# Tuning a minibinder against a bacterial HEPN domain protein

The surface at issue on this bacterial HEPN domain protein is built from helices, with hydrophobic side chains lying among charged and polar ones. A 68-residue minibinder covers it with its first and third helices.

Target sequence: MADIKLVKEWFQYASNDLIIAQHAINDVYPKLLEIACYHCQQSAEKSLKGYLFFKDIEPPKKHDLRLLNSLCLELDKAFEVIRPYCADLTGYGVLTRYPNELDVDEAITKSVLDKAKQVYDFCLMKVSIVEIEMAEKENE

Starting binder: SSLDELVSQLTSIVDSYGGDSESLKALKIALQQEYRAYQSAGSPEEKREAAKSILRIAREFIEALASQ

Folding the sequences together gives this model.
Amino acid sequence: MADIKLVKEWFQYASNDLIIAQHAINDVYPKLLEIACYHCQQSAEKSLKGYLFFKDIEPPKKHDLRLLNSLCLELDKAFEVIRPYCADLTGYGVLTRYPNELDVDEAITKSVLDKAKQVYDFCLMKVSIVEIEMAEKENE
Amino acid sequence: SSLDELVSQLTSIVDSYGGDSESLKALKIALQQEYRAYQSAGSPEEKREAAKSILRIAREFIEALASQ
Repeated sequence: MADIKLVKEWFQYASNDLIIAQHAINDVYPKLLEIACYHCQQSAEKSLKGYLFFKDIEPPKKHDLRLLNSLCLELDKAFEVIRPYCADLTGYGVLTRYPNELDVDEAITKSVLDKAKQVYDFCLMKVSIVEIEMAEKENE
Repeated sequence: SSLDELVSQLTSIVDSYGGDSESLKALKIALQQEYRAYQSAGSPEEKREAAKSILRIAREFIEALASQ
């Protein structure tokens, strides 16, 4: 297994993206919905890459969340649980350069944020289980 | 703690699940009960036993989700 401190840095960056997305929705006027969605995709990307790194697999230099999830599925079939979220999020990985190119409203953006939180929580949960298992073995 | 984080992550996943699964509801109840036991444990041995139970519940939960 990879260096856990470096793995936790991946998840810290993913968490920072969720914080920015939440702020862009709740605390900025006018609301920055397209930017929020972008950071939601970035959080999911970093979460999936953090898991791959935890498994000693160099994450590909790709933004495609379907690809990243498929690599995680090769290691653990449970990643099927987040496959729909990855499919829905992957299109937000590019900031648009034209007004209204992304057709998102506040409800859609909040749903996107919830999906990104699910990807983050799922990936980190898989790391947490192994950490706890290792700690229990050392105490037996 | 990693265990506090695990329980939080599993709870978030369950709360976002939109199906009517009796097995997931039972697992959430069991998780909540073991977490309370973990938090109220008076000895390191009691904490370790509760943590082992939480890990078992976590694996059952993932299997139940994946089988949907």

Every structure and binding effect here is computed, and none of these binders has been made or measured. Each candidate applies one or two substitutions to the baseline, the best design so far. Substitutions always refer to the binder.

## R48H

Replacing R48 in helix 3 with histidine lowers predicted affinity. The arginine only grazes target E136 and N139, yet the candidate cannot be placed reliably without it. Losing a positive charge near a glutamate may matter, though such faint contacts explain little. R48 stays.

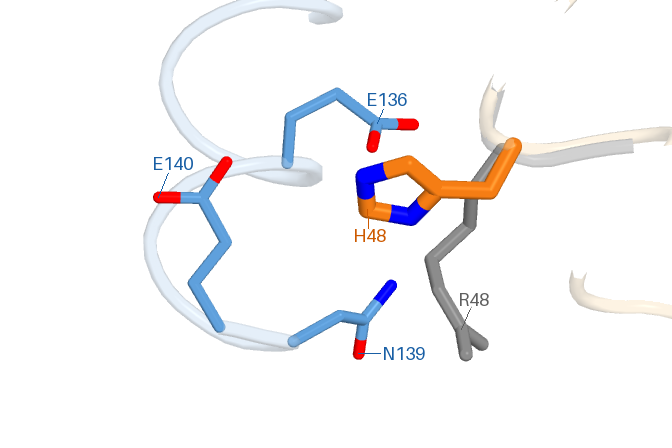
R48H overlaid on the baseline pose, with the old side chain in gray, the new one in orange, and target E136, N139 and E140 in blue. The close-ups each come from a single predicted structure, whose polar contacts are dashed; the description keeps to bonds found in a majority of the models.

## S16G

With glycine in place of S16 in helix 1, the modelled interaction gets much stronger. Serine rests against target Q118 and hydrogen-bonds to it, whereas glycine just brushes Q118 and Y85.

Nearby, binder S12 gains packing against target D121, and binder I13 against target M125. Binder S2 and L55 lose their packing on target I132, as does binder I62 on M125. Removing the side chain may let helix 1 settle in a way that outweighs these losses. S16G joins the baseline.

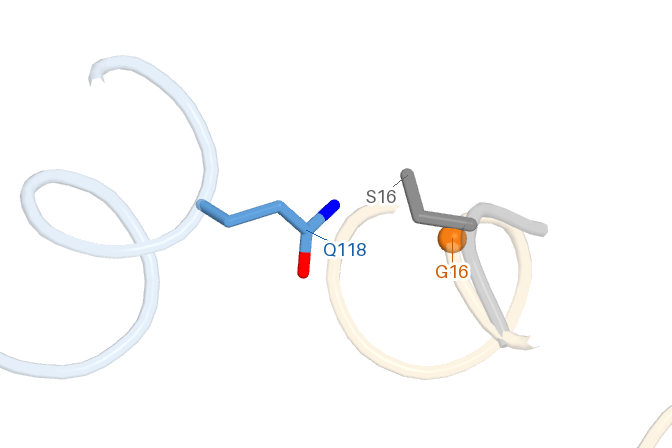
S16G beside target Q118.

## R59Y

Tyrosine at position 59 in helix 3 sends computed binding down sharply. The original arginine forms a salt bridge with target E133, which a neutral ring cannot reproduce, and the candidate finds no dependable binding position. The charge pair probably helps anchor helix 3, and the baseline keeps it.

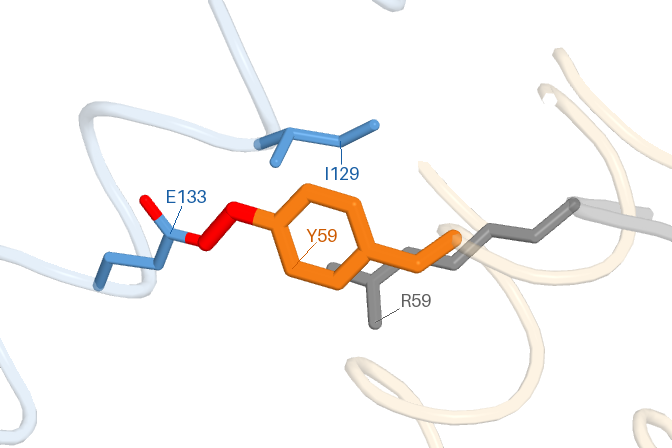
R59Y with target I129 and E133.

## L10F

Changing L10 in helix 1 to phenylalanine is far inferior by the score. Leucine lies against target M125; with the ring there, the binder's placement becomes uncertain. Both side chains are hydrophobic, so size or shape is the likely problem. Leucine remains.

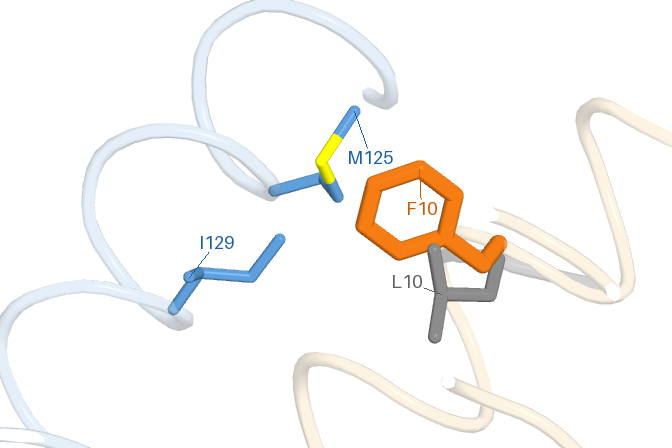
L10F overlaid on the baseline pose, near target M125 and I129.

## S12G and A66G

Predicted affinity falls steeply when S12 and A66 both become glycine. In helix 1, S12 hydrogen-bonds to and packs against target D121, and has a backbone hydrogen bond with target Q118. In helix 3, A66 touches target A78.

No convincing complex emerges for the candidate. Glycine removes side-chain contacts and can loosen a helix, but either site could be responsible. Neither substitution is kept.

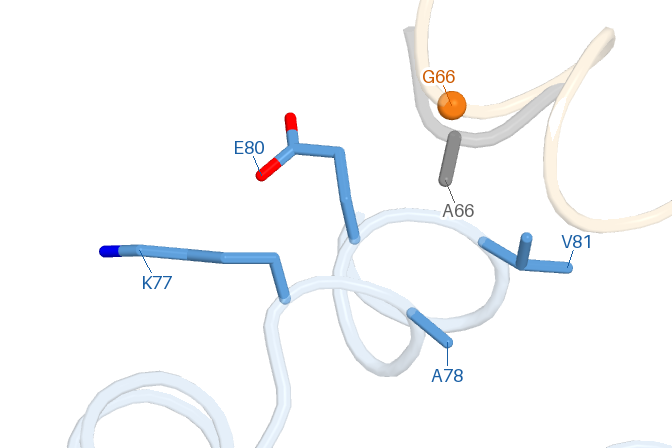
A66G overlaid on the baseline pose, with target K77, A78, E80 and V81.

## S2I and L65Y

Pairing S2I in helix 1 with L65Y in helix 3 makes the modelled interaction much weaker. In the baseline, S2 skims target I132 and L65 sits against target V81. The candidate's pose is too uncertain to assign new contacts. A bulky tyrosine may suit the valine poorly, but its effect cannot be separated from that of S2I. Both are dropped.

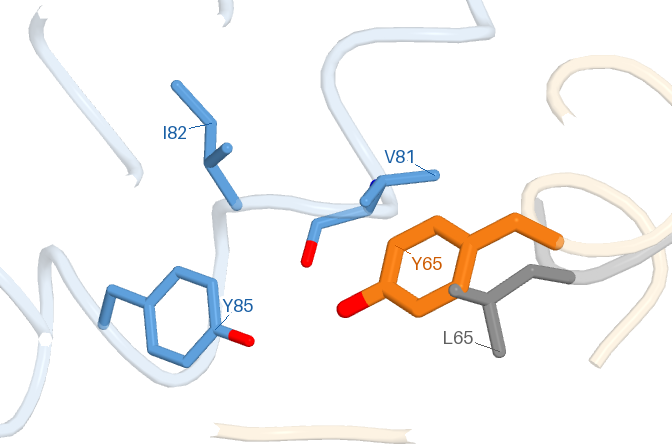
L65Y overlaid on the baseline pose, near target V81, I82 and Y85.

## E5M and L65I

Computed binding goes down with E5M in helix 1 and L65I in helix 3. Binder E5 has no consistent partner at this stage, and methionine only just reaches target L124. Isoleucine keeps leucine's contact with target V81.

Elsewhere, binder Q9 loses a hydrogen bond to target S128, and binder S12 no longer packs against target D121. The added hydrophobic surface seems to buy too little to offset this, and the baseline stands.

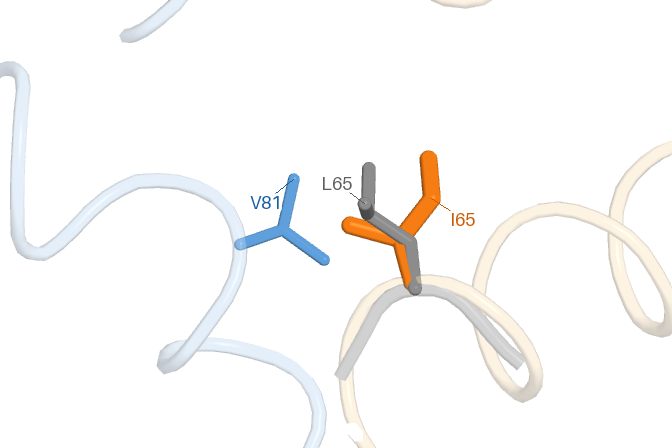
L65I against target V81.

## L3A and L10Y

The helix 1 pair L3A and L10Y causes a large fall in predicted affinity. Binder L3 lightly touches target I132 and binder L10 meets target M125, while their replacements yield no trustworthy pose. The result echoes L10F and suggests that a ring fits badly at position 10, although shortening L3 may contribute. Both leucines stay.

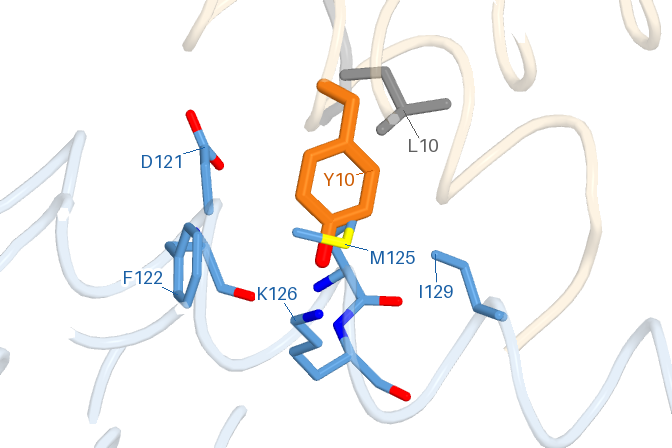
L10Y overlaid on the baseline pose, with target D121, F122, M125, K126 and I129.

## A51T

Threonine in place of A51 in helix 3 sends computed binding up sharply. Alanine makes no lasting contact, but threonine reaches target E136 and packs against it. Binder S2 and L55 also regain their packing on target I132, and binder E5 forms a salt bridge with target K8, while binder S12 gives up its packing on target D121.

The slightly larger side chain may fill a gap and help seat both helices around I132. A51T is carried forward alongside S16G.

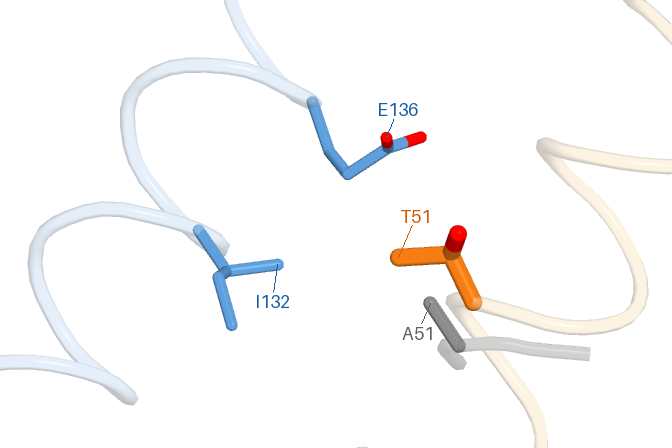
A51T with target I132 and E136, the previous binder overlaid on the new pose.

## G16R

Putting arginine at position 16 greatly weakens the modelled interaction. Where glycine hardly meets target Q118, arginine forms salt bridges with target D114 and D121 and lies along target K117 and Q118. Binder Y17 also picks up target Y85.

However, the new positive charge sits close to that of K117. Repulsion, or simply bulk where helix 1 approaches the target, may cost more than the salt bridges return. Glycine is retained.

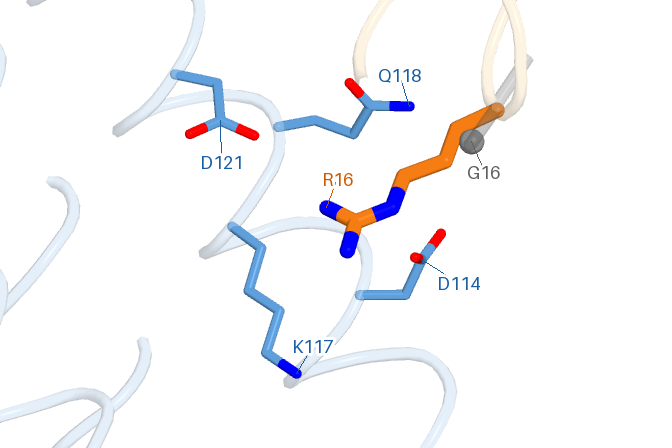
G16R among target D114, K117, Q118 and D121.

## G16L

Leucine at the same position is far inferior by the score. It packs against target K117 and Q118, and other contacts appear: binder S2 with target E131, binder Q9 with target D121, and binder Y17 with target Y85. But Q9 loses its hydrogen bonds to target S128 and the M125 backbone, and binder I13 leaves target F122.

Leucine is uncharged, so repulsion cannot be the whole story here. Glycine outranks serine, arginine and leucine, which suggests that a side chain disturbs how the helix sits. G16 stays.

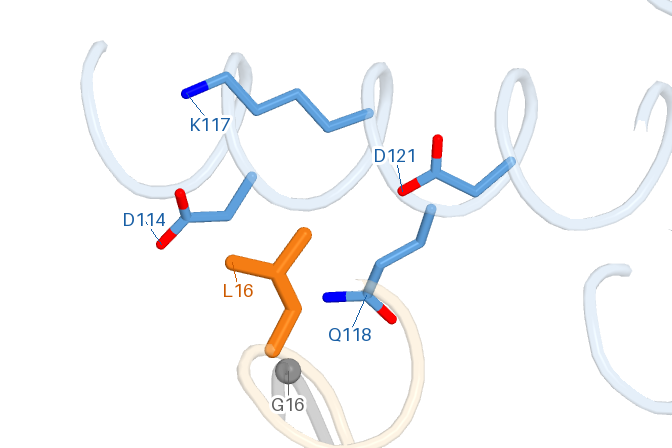
G16L among target D114, K117, Q118 and D121.

## Q9L and A66M

Predicted affinity rises with Q9L in helix 1 and A66M in helix 3. Leucine gives up glutamine's hydrogen bonds to target S128 and the M125 backbone, keeps the packing on target L124 and M125, and adds target D121. Methionine extends across target K77, A78 and V81, where alanine only grazed V81.

Binder E5 gains packing on target L124 and a hydrogen bond to S128, while binder I13 loses target F122. Broader nonpolar coverage plausibly explains the gain, though neither substitution can be credited alone. Both enter the baseline.

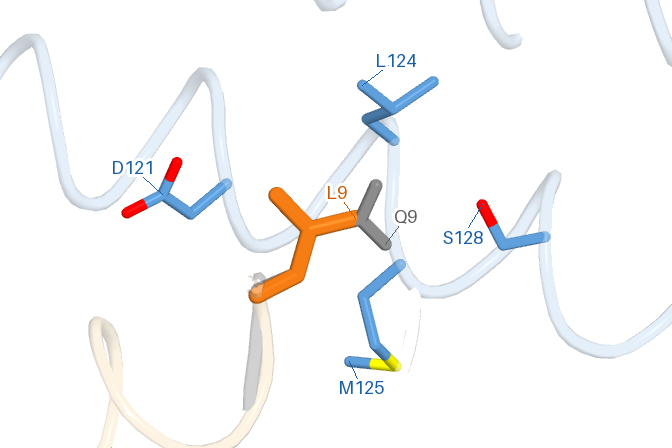
Q9L with target D121, L124, M125 and S128.

## S8D

Aspartate in place of S8 leaves computed binding essentially unchanged. Neither side chain at this helix 1 position keeps up any contact with the target, so the added charge apparently has little to act on. The baseline retains serine.

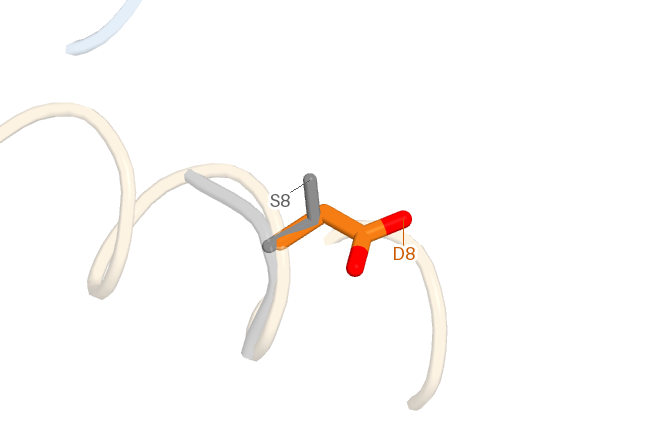
S8D, with no target residue near enough to be drawn.

## L10H and S12L

Combining L10H and S12L in helix 1 lowers predicted affinity dramatically. The baseline has L10 against target M125 and S12 hydrogen-bonded to target D121. The candidate docks differently, with histidine just touching target S128 and the new leucine against target K8 and F11.

A hydrophobic contact has become polar and a polar one hydrophobic, and either mismatch could displace the binder. The pair is discarded.

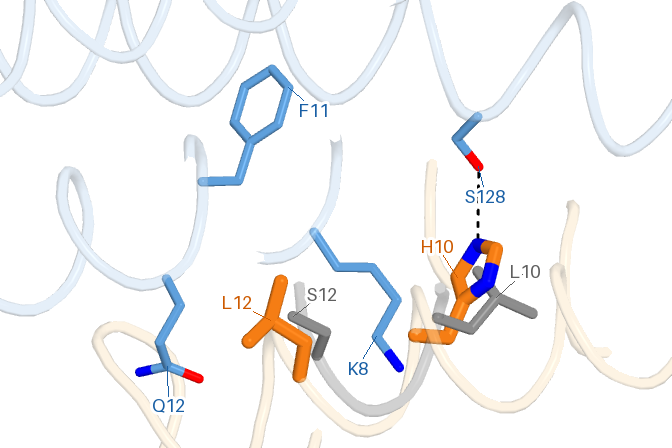
S12L and L10H with target K8, F11, Q12 and S128, the previous binder overlaid on the new pose.

## L6F

The modelled interaction gets weaker when L6 in helix 1 becomes phenylalanine. Both side chains contact target M125, S128, I129 and I132, but their neighbors shift. Binder S2 and L3 come off I132, and binder E5 loses its salt bridge to target K8.

Farther along, binder S12 gains a backbone hydrogen bond with target Q118, and binder I13 regains target F122. The ring may lever the start of the helix away from the surface. L6 is kept.

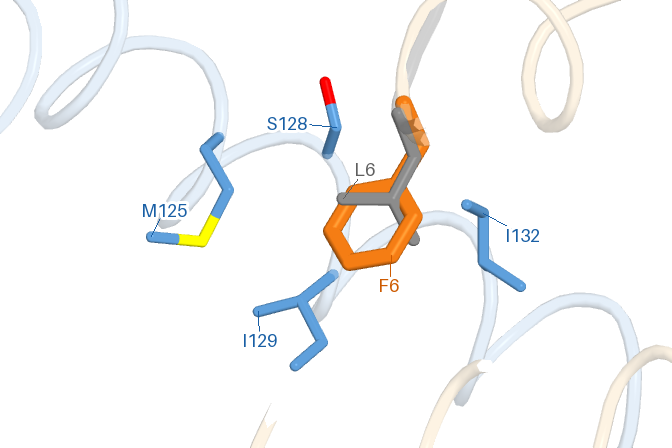
L6F against target M125, S128, I129 and I132.

## I62F

Phenylalanine at position 62 in helix 3 brings computed binding down a long way. Isoleucine touches target M125, and the ring additionally reaches target A78, F122 and K126. Binder Y17 gains contacts with target Q118 and D121, and binder L65 with M125.

Meanwhile, binder E5 loses its contacts with target L124 and S128, though it also escapes the like charge of target E131. The ring may force a poorer fit, but the contacts do not clearly explain so large a drop. I62 remains.

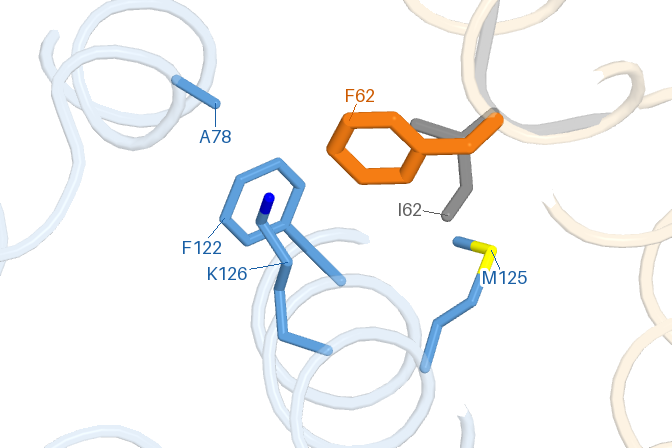
I62F with target A78, F122, M125 and K126, the previous binder overlaid on the new pose.

## S2L and S12R

Together, S2L and S12R in helix 1 are about level with the baseline by the score. Leucine keeps serine's contact with target I132 and adds target E131, but binder L3 loses I132. Arginine replaces the hydrogen bond to target D121 with a salt bridge and packing. The substitutions could each be neutral or could cancel out, and neither is adopted.

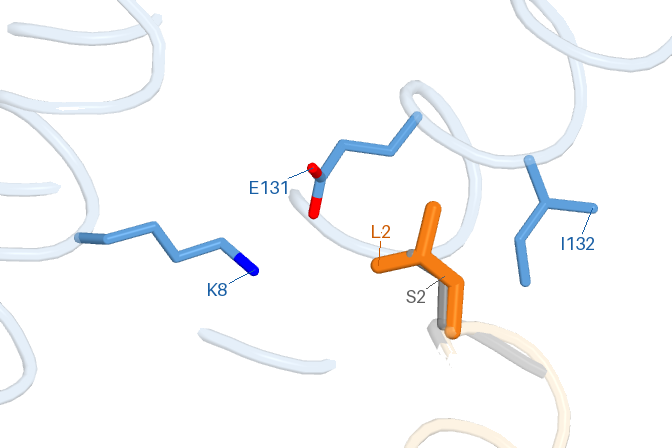
S2L near target K8, E131 and I132.

## S12R

With S12R alone, predicted affinity holds about steady. Arginine again lies against target D121 and forms a salt bridge in place of serine's hydrogen bond. The cost of desolvating and ordering a long side chain may offset the attraction. This also suggests that S2L contributed little to the previous candidate. S12 stays.

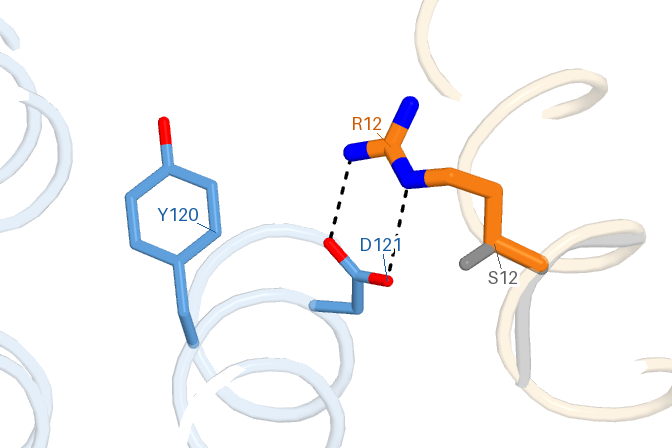
S12R beside target Y120 and D121.

## The design with S16G, A51T, Q9L and A66M

The best design overall carries S16G, A51T, Q9L and A66M. Its predicted affinity is far above that of the starting binder, and its interface is modelled with confidence.

Final binder: SSLDELVSLLTSIVDGYGGDSESLKALKIALQQEYRAYQSAGSPEEKREATKSILRIAREFIEALMSQ

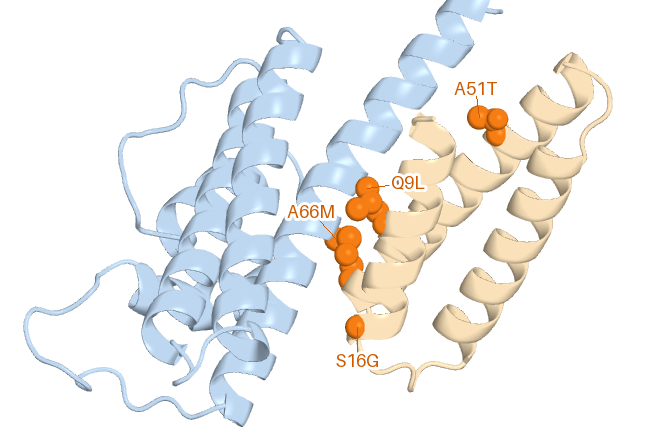
The final complex, with the target in pale blue, the binder in pale orange, and side chains that differ from the start as orange spheres.

## What this target wants from a binder

The predictions favor an aliphatic core over target M125, I129 and I132, supplied by binder L6, L9, L10 and I13 on helix 1 and L55 and I62 on helix 3. Binder L65 and M66 extend that coverage to the patch around target V81. Aromatic rings are best avoided at binder positions 6, 10 and 62, where phenylalanine alone lowers computed binding.

Around the core, the models prefer glycine at binder position 16, threonine at 51 to reach target E136, and arginine at 59 to pair with target E133. Arginine also outranks histidine at binder position 48. Position 12 accepts serine or arginine as a polar partner for target D121.

Extra contacts alone are a poor guide, since larger side chains at binder positions 16 and 62 touch more of the target while predicted affinity falls sharply. The predictions favor side chains sized to let both helices lie against the surface together.